# Side-chain replacements in a minibinder against a cyanobacterial aconitase family protein

The target is an aconitase family protein from Cyanophyceae, possibly a single domain of it.

Target sequence: MPQVARPPKPDQVVAVQTVGEVPITRAFIGSCTGGKLHDLAEVATAIKGQRVANGVSLFVVPASQDVRQQAMKLGYLDWLEQAGATILKSGCGACINAGKGVLGREEAGVYATNRNFKGRSGDPSAQNYLASPRTVAISAVCGKISDRLPAQ

Starting minibinder sequence: GLSREEREFYRFAREFIRFFRRNGYGILSRFKHPYKLNSMLWALKELYDEMPGEPEERIRDQVENIVTIVKLNKQDLEDIMDFYRYMRRQ

Backbone model:
């Protein structure tokens, strides 16, 4: 069963389907842990032909320049960009933490990285969820925390 | 090319890093910041800590990631200018 770590503690892990309706505005995949070639392949495949939901920003940070080049050659970056993801410069974990810190009142974000939660969380009411790269990508398409693509 | 907001933030980021190198990061604890500005300044600190001695071009790429992720608006630039003025008076 796909799982998500709920705020405030990253070790508070529950099944995605028990979280309820949690709209998101930001989704992050990367860097050294969540942005390896295998991760990019999995997420690109999972959302190929889909569209990131209106009002959601999906950011992808490849783990390294070499990973970025390989993912480009294999077509994964094209699939992600066609879905509406923003492919960023590789290798930066601090940039993802900056994104967690800018969530506004009652906003939620979901991210795939092993970077700890010691960074800023933004508005006190903002929620940052940790999930697998696949769950993050699917959630971005759904516009809410989810491990399943929208019904047809 | 770079947007106007990106060029302005990049210019301020270099000045912030130079100031922090000379004076330390204590100012970040003393100045009350909007959440967004605070997040950006601490991200710059983390970036500098992770990439000491890296070429400016590499640092610039990572600052561009921050700008893209944060989605700067006009109020953010005003907040940056306020912090810059406060910083220069120290």

Every structure and outcome here is a computed prediction, and none rests on a binding measurement.

## Candidate 1

The binder receives E46T, L47F and N65L. In its third helix, E46 grazes target A94 and N97, and L47 grazes C92 and A94. In its fourth, N65 packs against target L88, K89 and C95 and hydrogen-bonds to the K89 backbone.

Predicted binding is greatly reduced, so the starting design remains the current lead. No reliable pose emerges. Leucine cannot make the side-chain hydrogen bond of N65, which is one possible cause among the three changes.

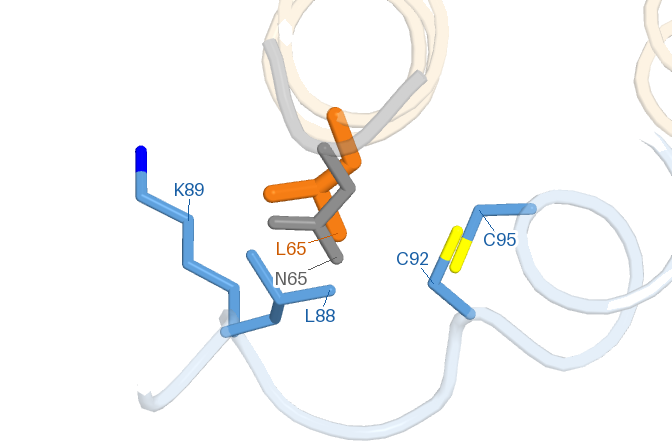
N65L beside target L88, K89, C92 and C95, with the old side chain gray, the new one orange and target residues blue. Dashes in these pictures mark polar contacts in a single prediction; the text goes by what most predictions agree on, which may be fewer bonds.

## Candidate 2

This candidate combines Y35R, E50D and N65E. Binder Y35, in the third helix, lies against the target loop G122–P124, E50 forms a salt bridge with target R115, and N65 bonds to the K89 backbone.

Predicted affinity decreases sharply, and the binder finds no dependable placement. Aspartate may be too short to reach R115, glutamate lacks asparagine's hydrogen-bond donor, and arginine removes an aromatic ring.

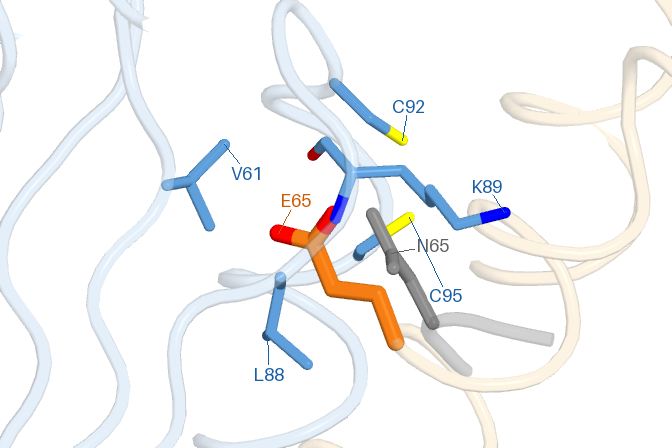
N65E, overlaid on the earlier pose, near target L88, K89, C92 and C95.

## Candidate 3

The replacements are Y35P, L47V and N65F. Binder Y35 covers target G122–P124, L47 brushes C92 and A94, and N65 nestles against L88, K89 and C95.

The candidate is predicted to bind far more weakly, with no trustworthy pose. Proline may distort the helix, and phenylalanine puts a bulky ring where a small amide made a hydrogen bond.

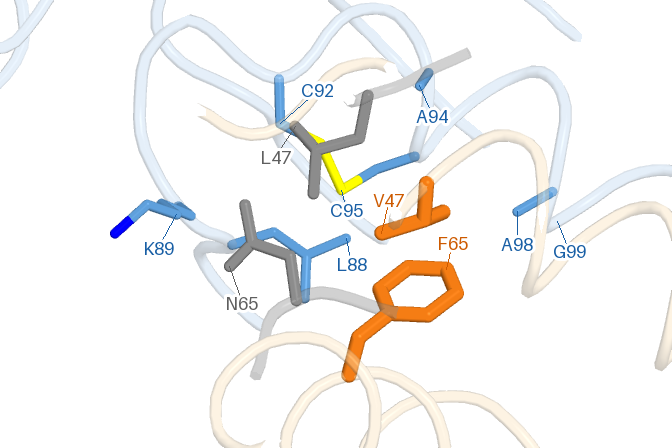
N65F and L47V with target L88, K89, C92, A94, C95, A98 and G99.

## Candidate 4

E50K is paired with K71A. Binder E50 is the salt-bridge partner of target R115, while K71, in the loop after the fourth helix, only skims target S57.

Predicted binding is much reduced, and the pose is unresolved. Lysine would turn attraction to R115 into repulsion, a plausible explanation, although K71A may contribute.

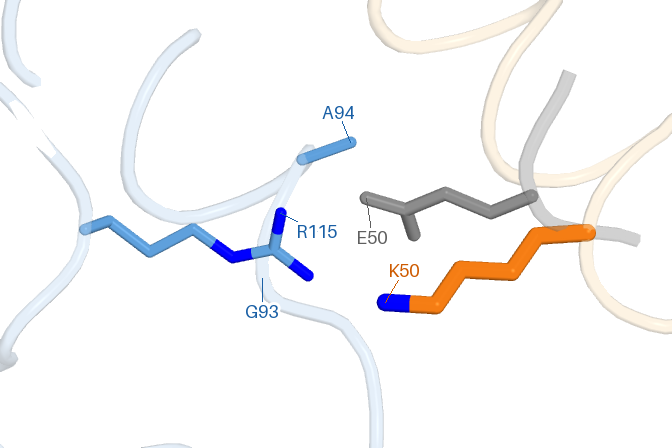
E50K, overlaid on the earlier pose, near target G93, A94 and R115.

## Candidate 5

Here L47V accompanies I69D. Binder L47 has only marginal contacts. I69, in the fourth helix, packs against target F28, F59, L88 and C95, and its backbone hydrogen-bonds to R26.

Predicted affinity decreases steeply. No convincing complex forms, perhaps because burying a carboxylate in this hydrophobic patch costs its hydration with little in return.

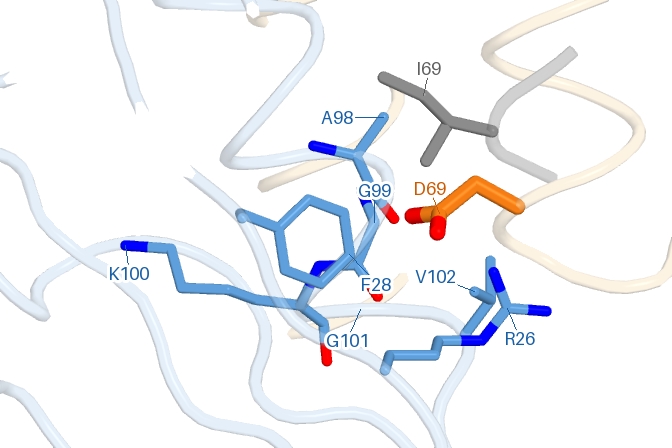
I69D, overlaid on the earlier pose, near target R26, F28 and A98–V102.

## Candidate 6

The binder takes N38E and T68I. N38, in the third helix, is at the fringe of target R120, and T68, in the fourth, rests on target L88.

Predicted binding is improved, and this becomes the current lead. I68 stays on L88, while E38 still only grazes R120. Binder E5 gains a salt bridge to K118, W42 packs against K118, and the S39 hydrogen bond moves from the A98 backbone to that of R120. The I69 bond to R26 disappears. Isoleucine probably suits the nonpolar L88 better than threonine, and glutamate complements R120, but their contributions cannot be separated.

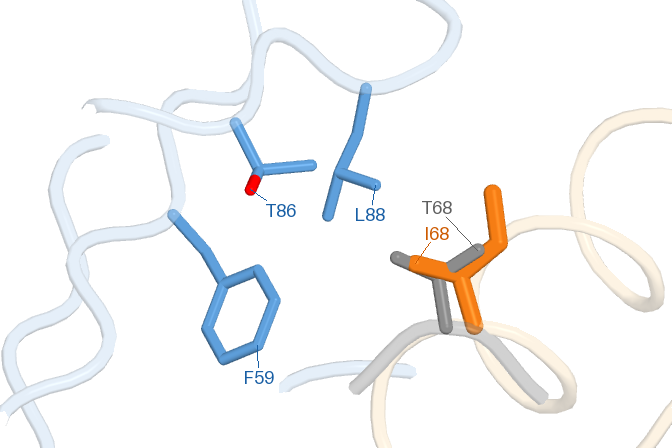
T68I beside target F59, T86 and L88.

## Candidate 7

A43T and V63F are introduced together. Binder A43, in the third helix, sits against target A98, and V63, in the fourth, has no lasting target contact.

The result is predicted to bind much more weakly. T43 touches A94 and A98 and bonds to the A98 backbone, and E38 packs against R120, but the E5–K118 and S39–R120 links go. F63 does not engage the target. Threonine may crowd a close approach between helices, or phenylalanine may disturb the binder's own packing.

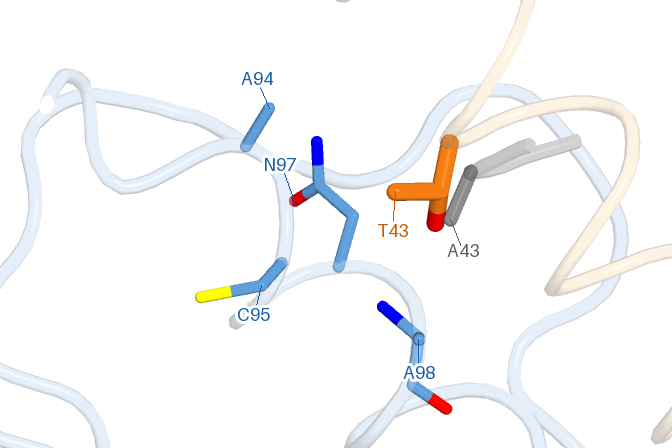
A43T with target A94, C95, N97 and A98.

## Candidate 8

The pair here is Y35H and R58F. Binder Y35 now lies against target R120, G122 and D123, while R58, in the fourth helix, makes no persistent contact.

Predicted binding is essentially unchanged, and the current lead stays. H35 retains G122 and D123, F58 reaches target G91, and binder Q62 bonds to the C92 backbone. A smaller ring may suffice at 35, or a loss there may be offset at 58.

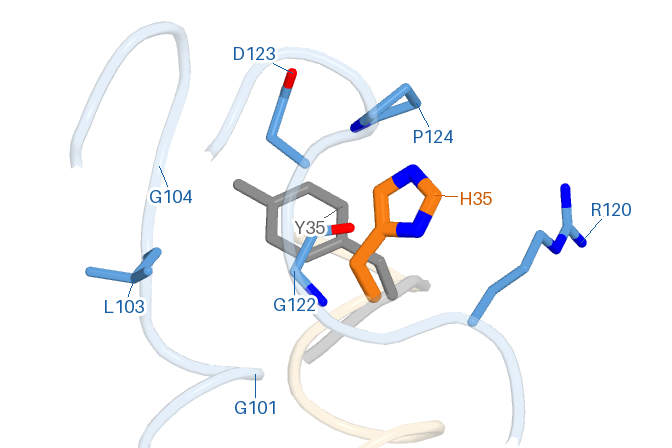
Y35H near target G101, R120, G122, D123 and P124.

## Candidate 9

This candidate carries A43G and V70Y. Binder A43 touches target A98, and V70, at the end of the fourth helix, touches V102.

Predicted affinity increases, so both replacements join the current lead. Y70 spans A98, G101 and V102 and hydrogen-bonds to the A98 backbone. G43 only brushes A94, A98 and F117, and binder K36 gains a bond to the V102 backbone. Tyrosine seems suited to this stretch, where small residues expose backbone to its ring and hydroxyl. Glycine may help by making room.

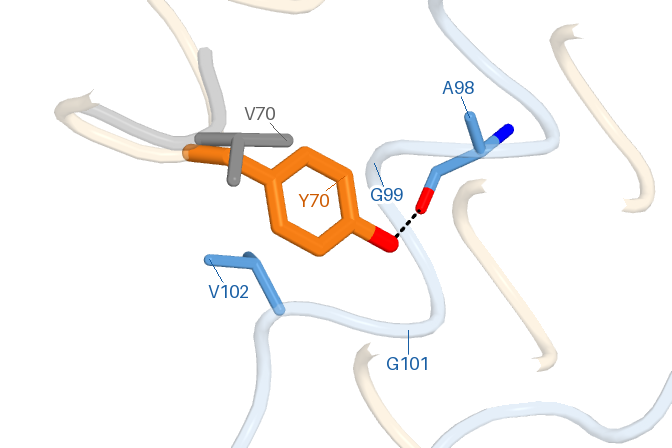
V70Y against target A98, G99, G101 and V102.

## Candidate 10

The binder receives R14D and I17F in its first helix, and H33N in the loop before its third. None of the old residues holds a stable target contact.

The design is predicted to bind more tightly and becomes the current lead. N33 hydrogen-bonds to target D123, while D14 and F17 stay off the interface. Binder W42 moves from F117 to R120, and Q62 loses its bond to the S90 backbone. An amide donating to the D123 carboxylate is the most direct explanation, though the other replacements could act through the fold.

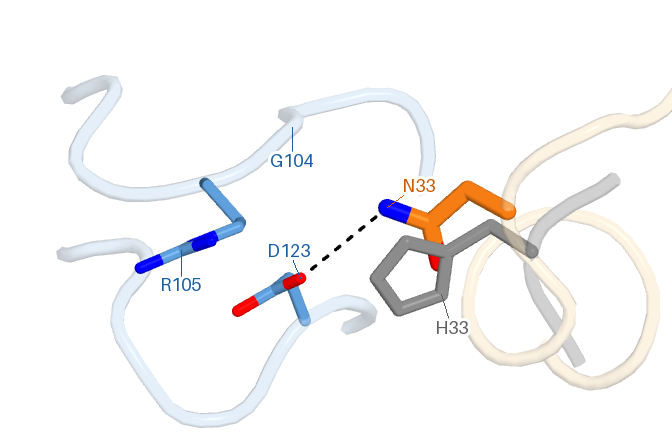
H33N near target G104, R105 and D123.

## Candidate 11

K36E is combined with K71G. Binder K36, in the third helix, packs against target V102 and bonds to its backbone. K71 sits near the similarly charged target R26.

Predicted binding is reduced. E36 merely skims G101, G71 makes no contact, and the N33–D123 and I69–V102 contacts vanish. Glutamate cannot donate to a backbone carbonyl, which may outweigh any relief of repulsion at R26.

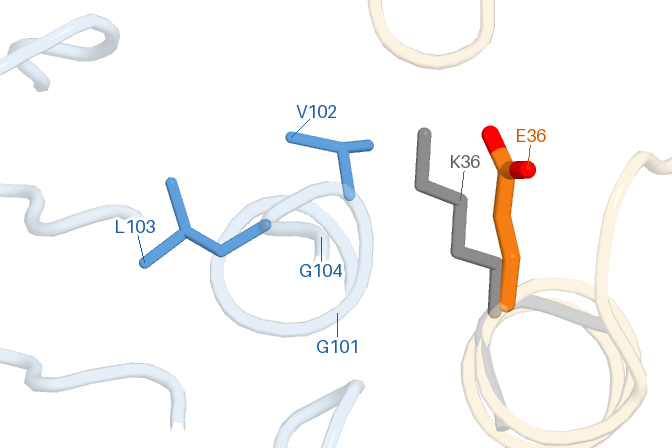
K36E beside target G101–G104.

## Candidate 12

The replacements are N33T and N65L. Binder N33 bonds to target D123, and N65 to the K89 backbone.

Predicted affinity decreases substantially. T33 disengages, and L65 still packs against L88, K89 and C95 but without the hydrogen bond. The K36–V102 bond and L47–A94 packing are lost, and W42 shifts from R120 to F117 and K118. Packing alone apparently cannot replace these amides.

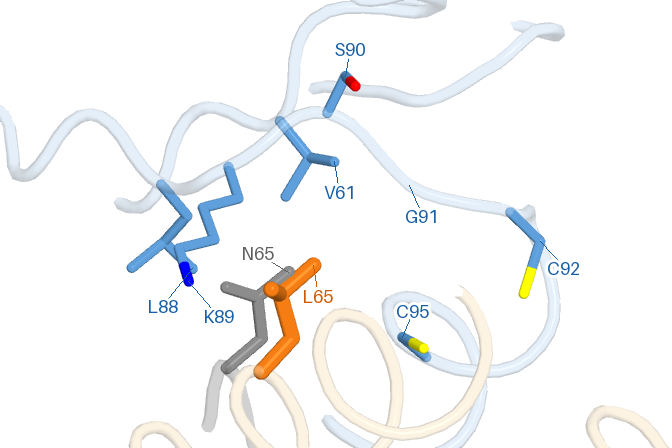
N65L among target V61, L88–C92 and C95.

## Candidate 13

W42E comes with Y70L. Binder W42, in the third helix, rests on target R120, while Y70 covers A98, G101 and V102 and bonds to the A98 backbone.

This version is predicted to bind far more weakly. E42 hydrogen-bonds to S121, and L70 touches only G101. Binder S39 and Q62 gain backbone hydrogen bonds, but N33 and K36 lose theirs. Removing both broad aromatic surfaces probably costs more than the new polar contacts return.

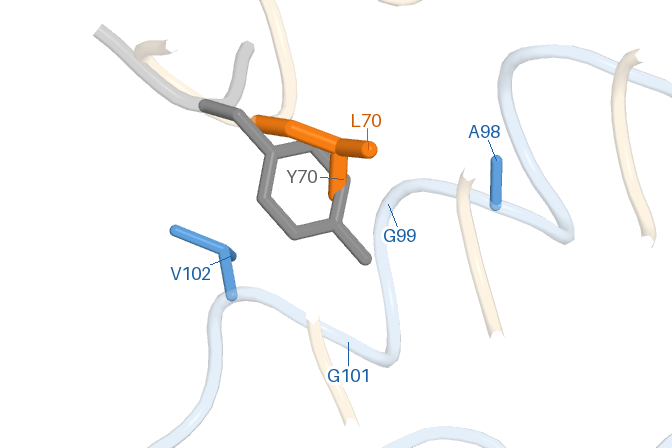
Y70L with target A98, G99, G101 and V102.

## Candidate 14

The binder takes E46V, I68Q and Y70Q. E46 packs against target A94 and bonds to N97, I68 contacts L88, and Y70 lies along A98, G101 and V102.

Predicted binding is reduced. V46 keeps A94 but not N97, and Q68 stays on L88. Q70 preserves the A98 backbone bond without the packing. The N33–D123 bond goes, and S39 and W42 change partners. Tyrosine's ring may therefore matter alongside its hydroxyl, though the other replacements cloud that inference.

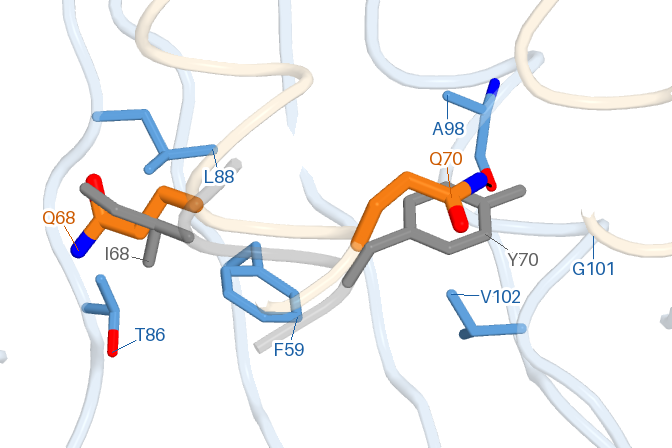
Y70Q and I68Q near target F59, T86, L88, A98, G101 and V102.

## Candidate 15

K36R and I68A are tested together. Binder K36 packs against and bonds to target V102, and I68 leans on L88.

There is a large decrease in predicted affinity. R36 touches V102 without the hydrogen bond, and A68 scarcely reaches F59 and L88. The W42–R120, L47–A94 and I69–V102 contacts also disappear. Alanine is probably too small here, and positive charge alone seems insufficient at 36.

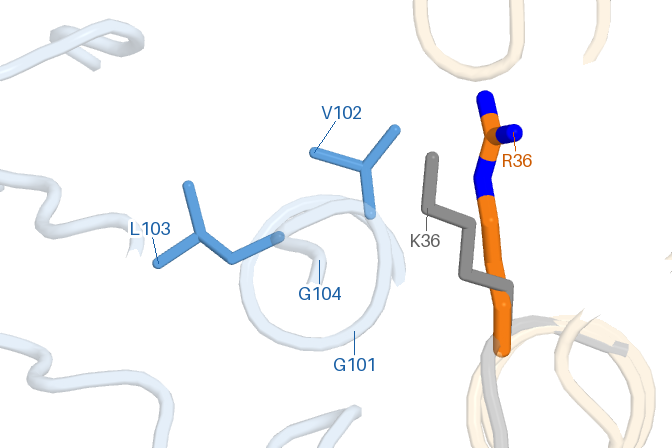
K36R beside target G101–G104.

## Candidate 16

Y35V and K36I alter neighboring binder positions. Y35 covers target G122–P124, and K36 bonds to the V102 backbone.

The candidate is predicted to bind more weakly. V35 hardly reaches the loop, I36 keeps only the V102 packing, and the salt bridge from binder E64 to target K89 breaks. These short, branched residues likely lack the reach of the originals and also favor helices less.

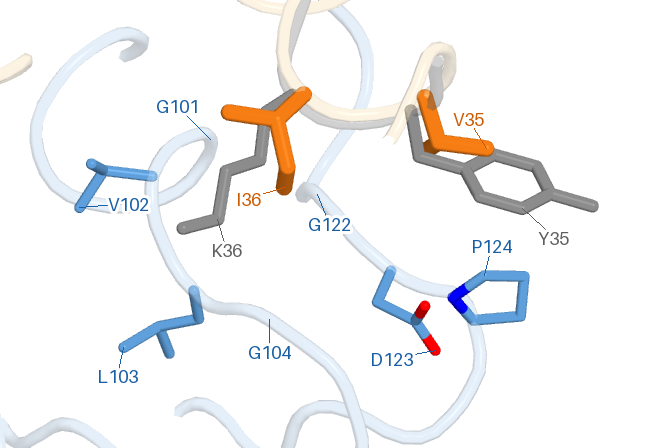
K36I and Y35V near target G101–G104 and G122–P124.

## Candidate 17

N33I is paired with E64G. Binder N33 bonds to target D123, and E64, in the fourth helix, forms a salt bridge with K89.

Predicted binding is strongly reduced. Neither new residue holds the target, and the pose shifts. The Q62–S90 and I69–G99 contacts appear, while the K36 and S39 backbone bonds and E46–A94 packing go. Losing polar anchors on both contacting helices or their flanks may let the binder slide, and glycine could also loosen its helix.

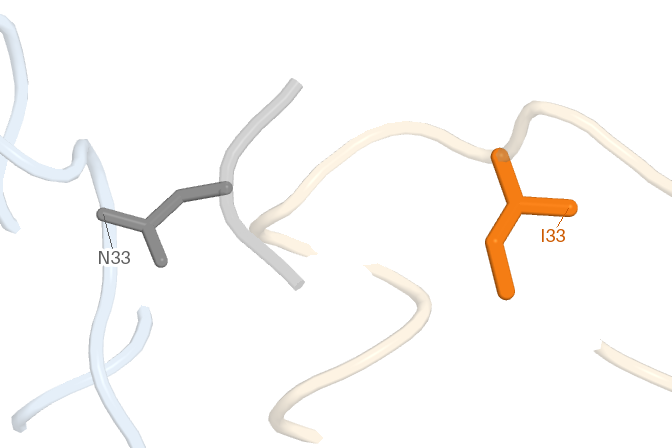
N33I, with the old binder overlaid on the new pose and no target residue close enough to draw.

## What the predictions favor

Candidate 10 is the best design, carrying R14D, I17F, H33N, N38E, A43G, T68I and V70Y. Its interface is confidently modelled, and it is predicted to bind far more tightly than the starting design.

Final sequence: GLSREEREFYRFADEFFRFFRRNGYGILSRFKNPYKLESMLWGLKELYDEMPGEPEERIRDQVENIVIIYKLNKQDLEDIMDFYRYMRRQ

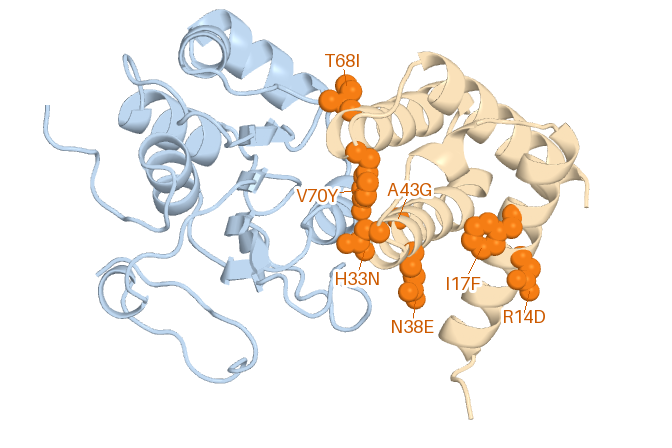
The whole final complex, with the target pale blue, the binder pale orange and side chains that differ from the start as orange spheres.

Replacements always came in groups, so each positional preference is an inference. The predictions favor hydrophobic bulk at binder 68 and 69, with I68 on target L88 and I69 against F28, F59, L88, C95 and V102. At 70 they favor tyrosine, which both packs and hydrogen-bonds at A98. Binder 35 appears to need a ring over target G122–P124, with histidine tolerated, and W42 supplies another against R120. Position 43 seems best kept very small.

The favored polar anchors are binder N33 to target D123, K36 to the V102 backbone, E46 to N97 and N65 to the K89 backbone. Acidic residues complement the target's basic ones, with E38 facing R120, and D61 and E64 facing K89.

The predictions argue against a charge at 69, a positive residue at 50 near target R115, small or polar residues at 68, and giving up the asparagines at 33 and 65 or the lysine at 36.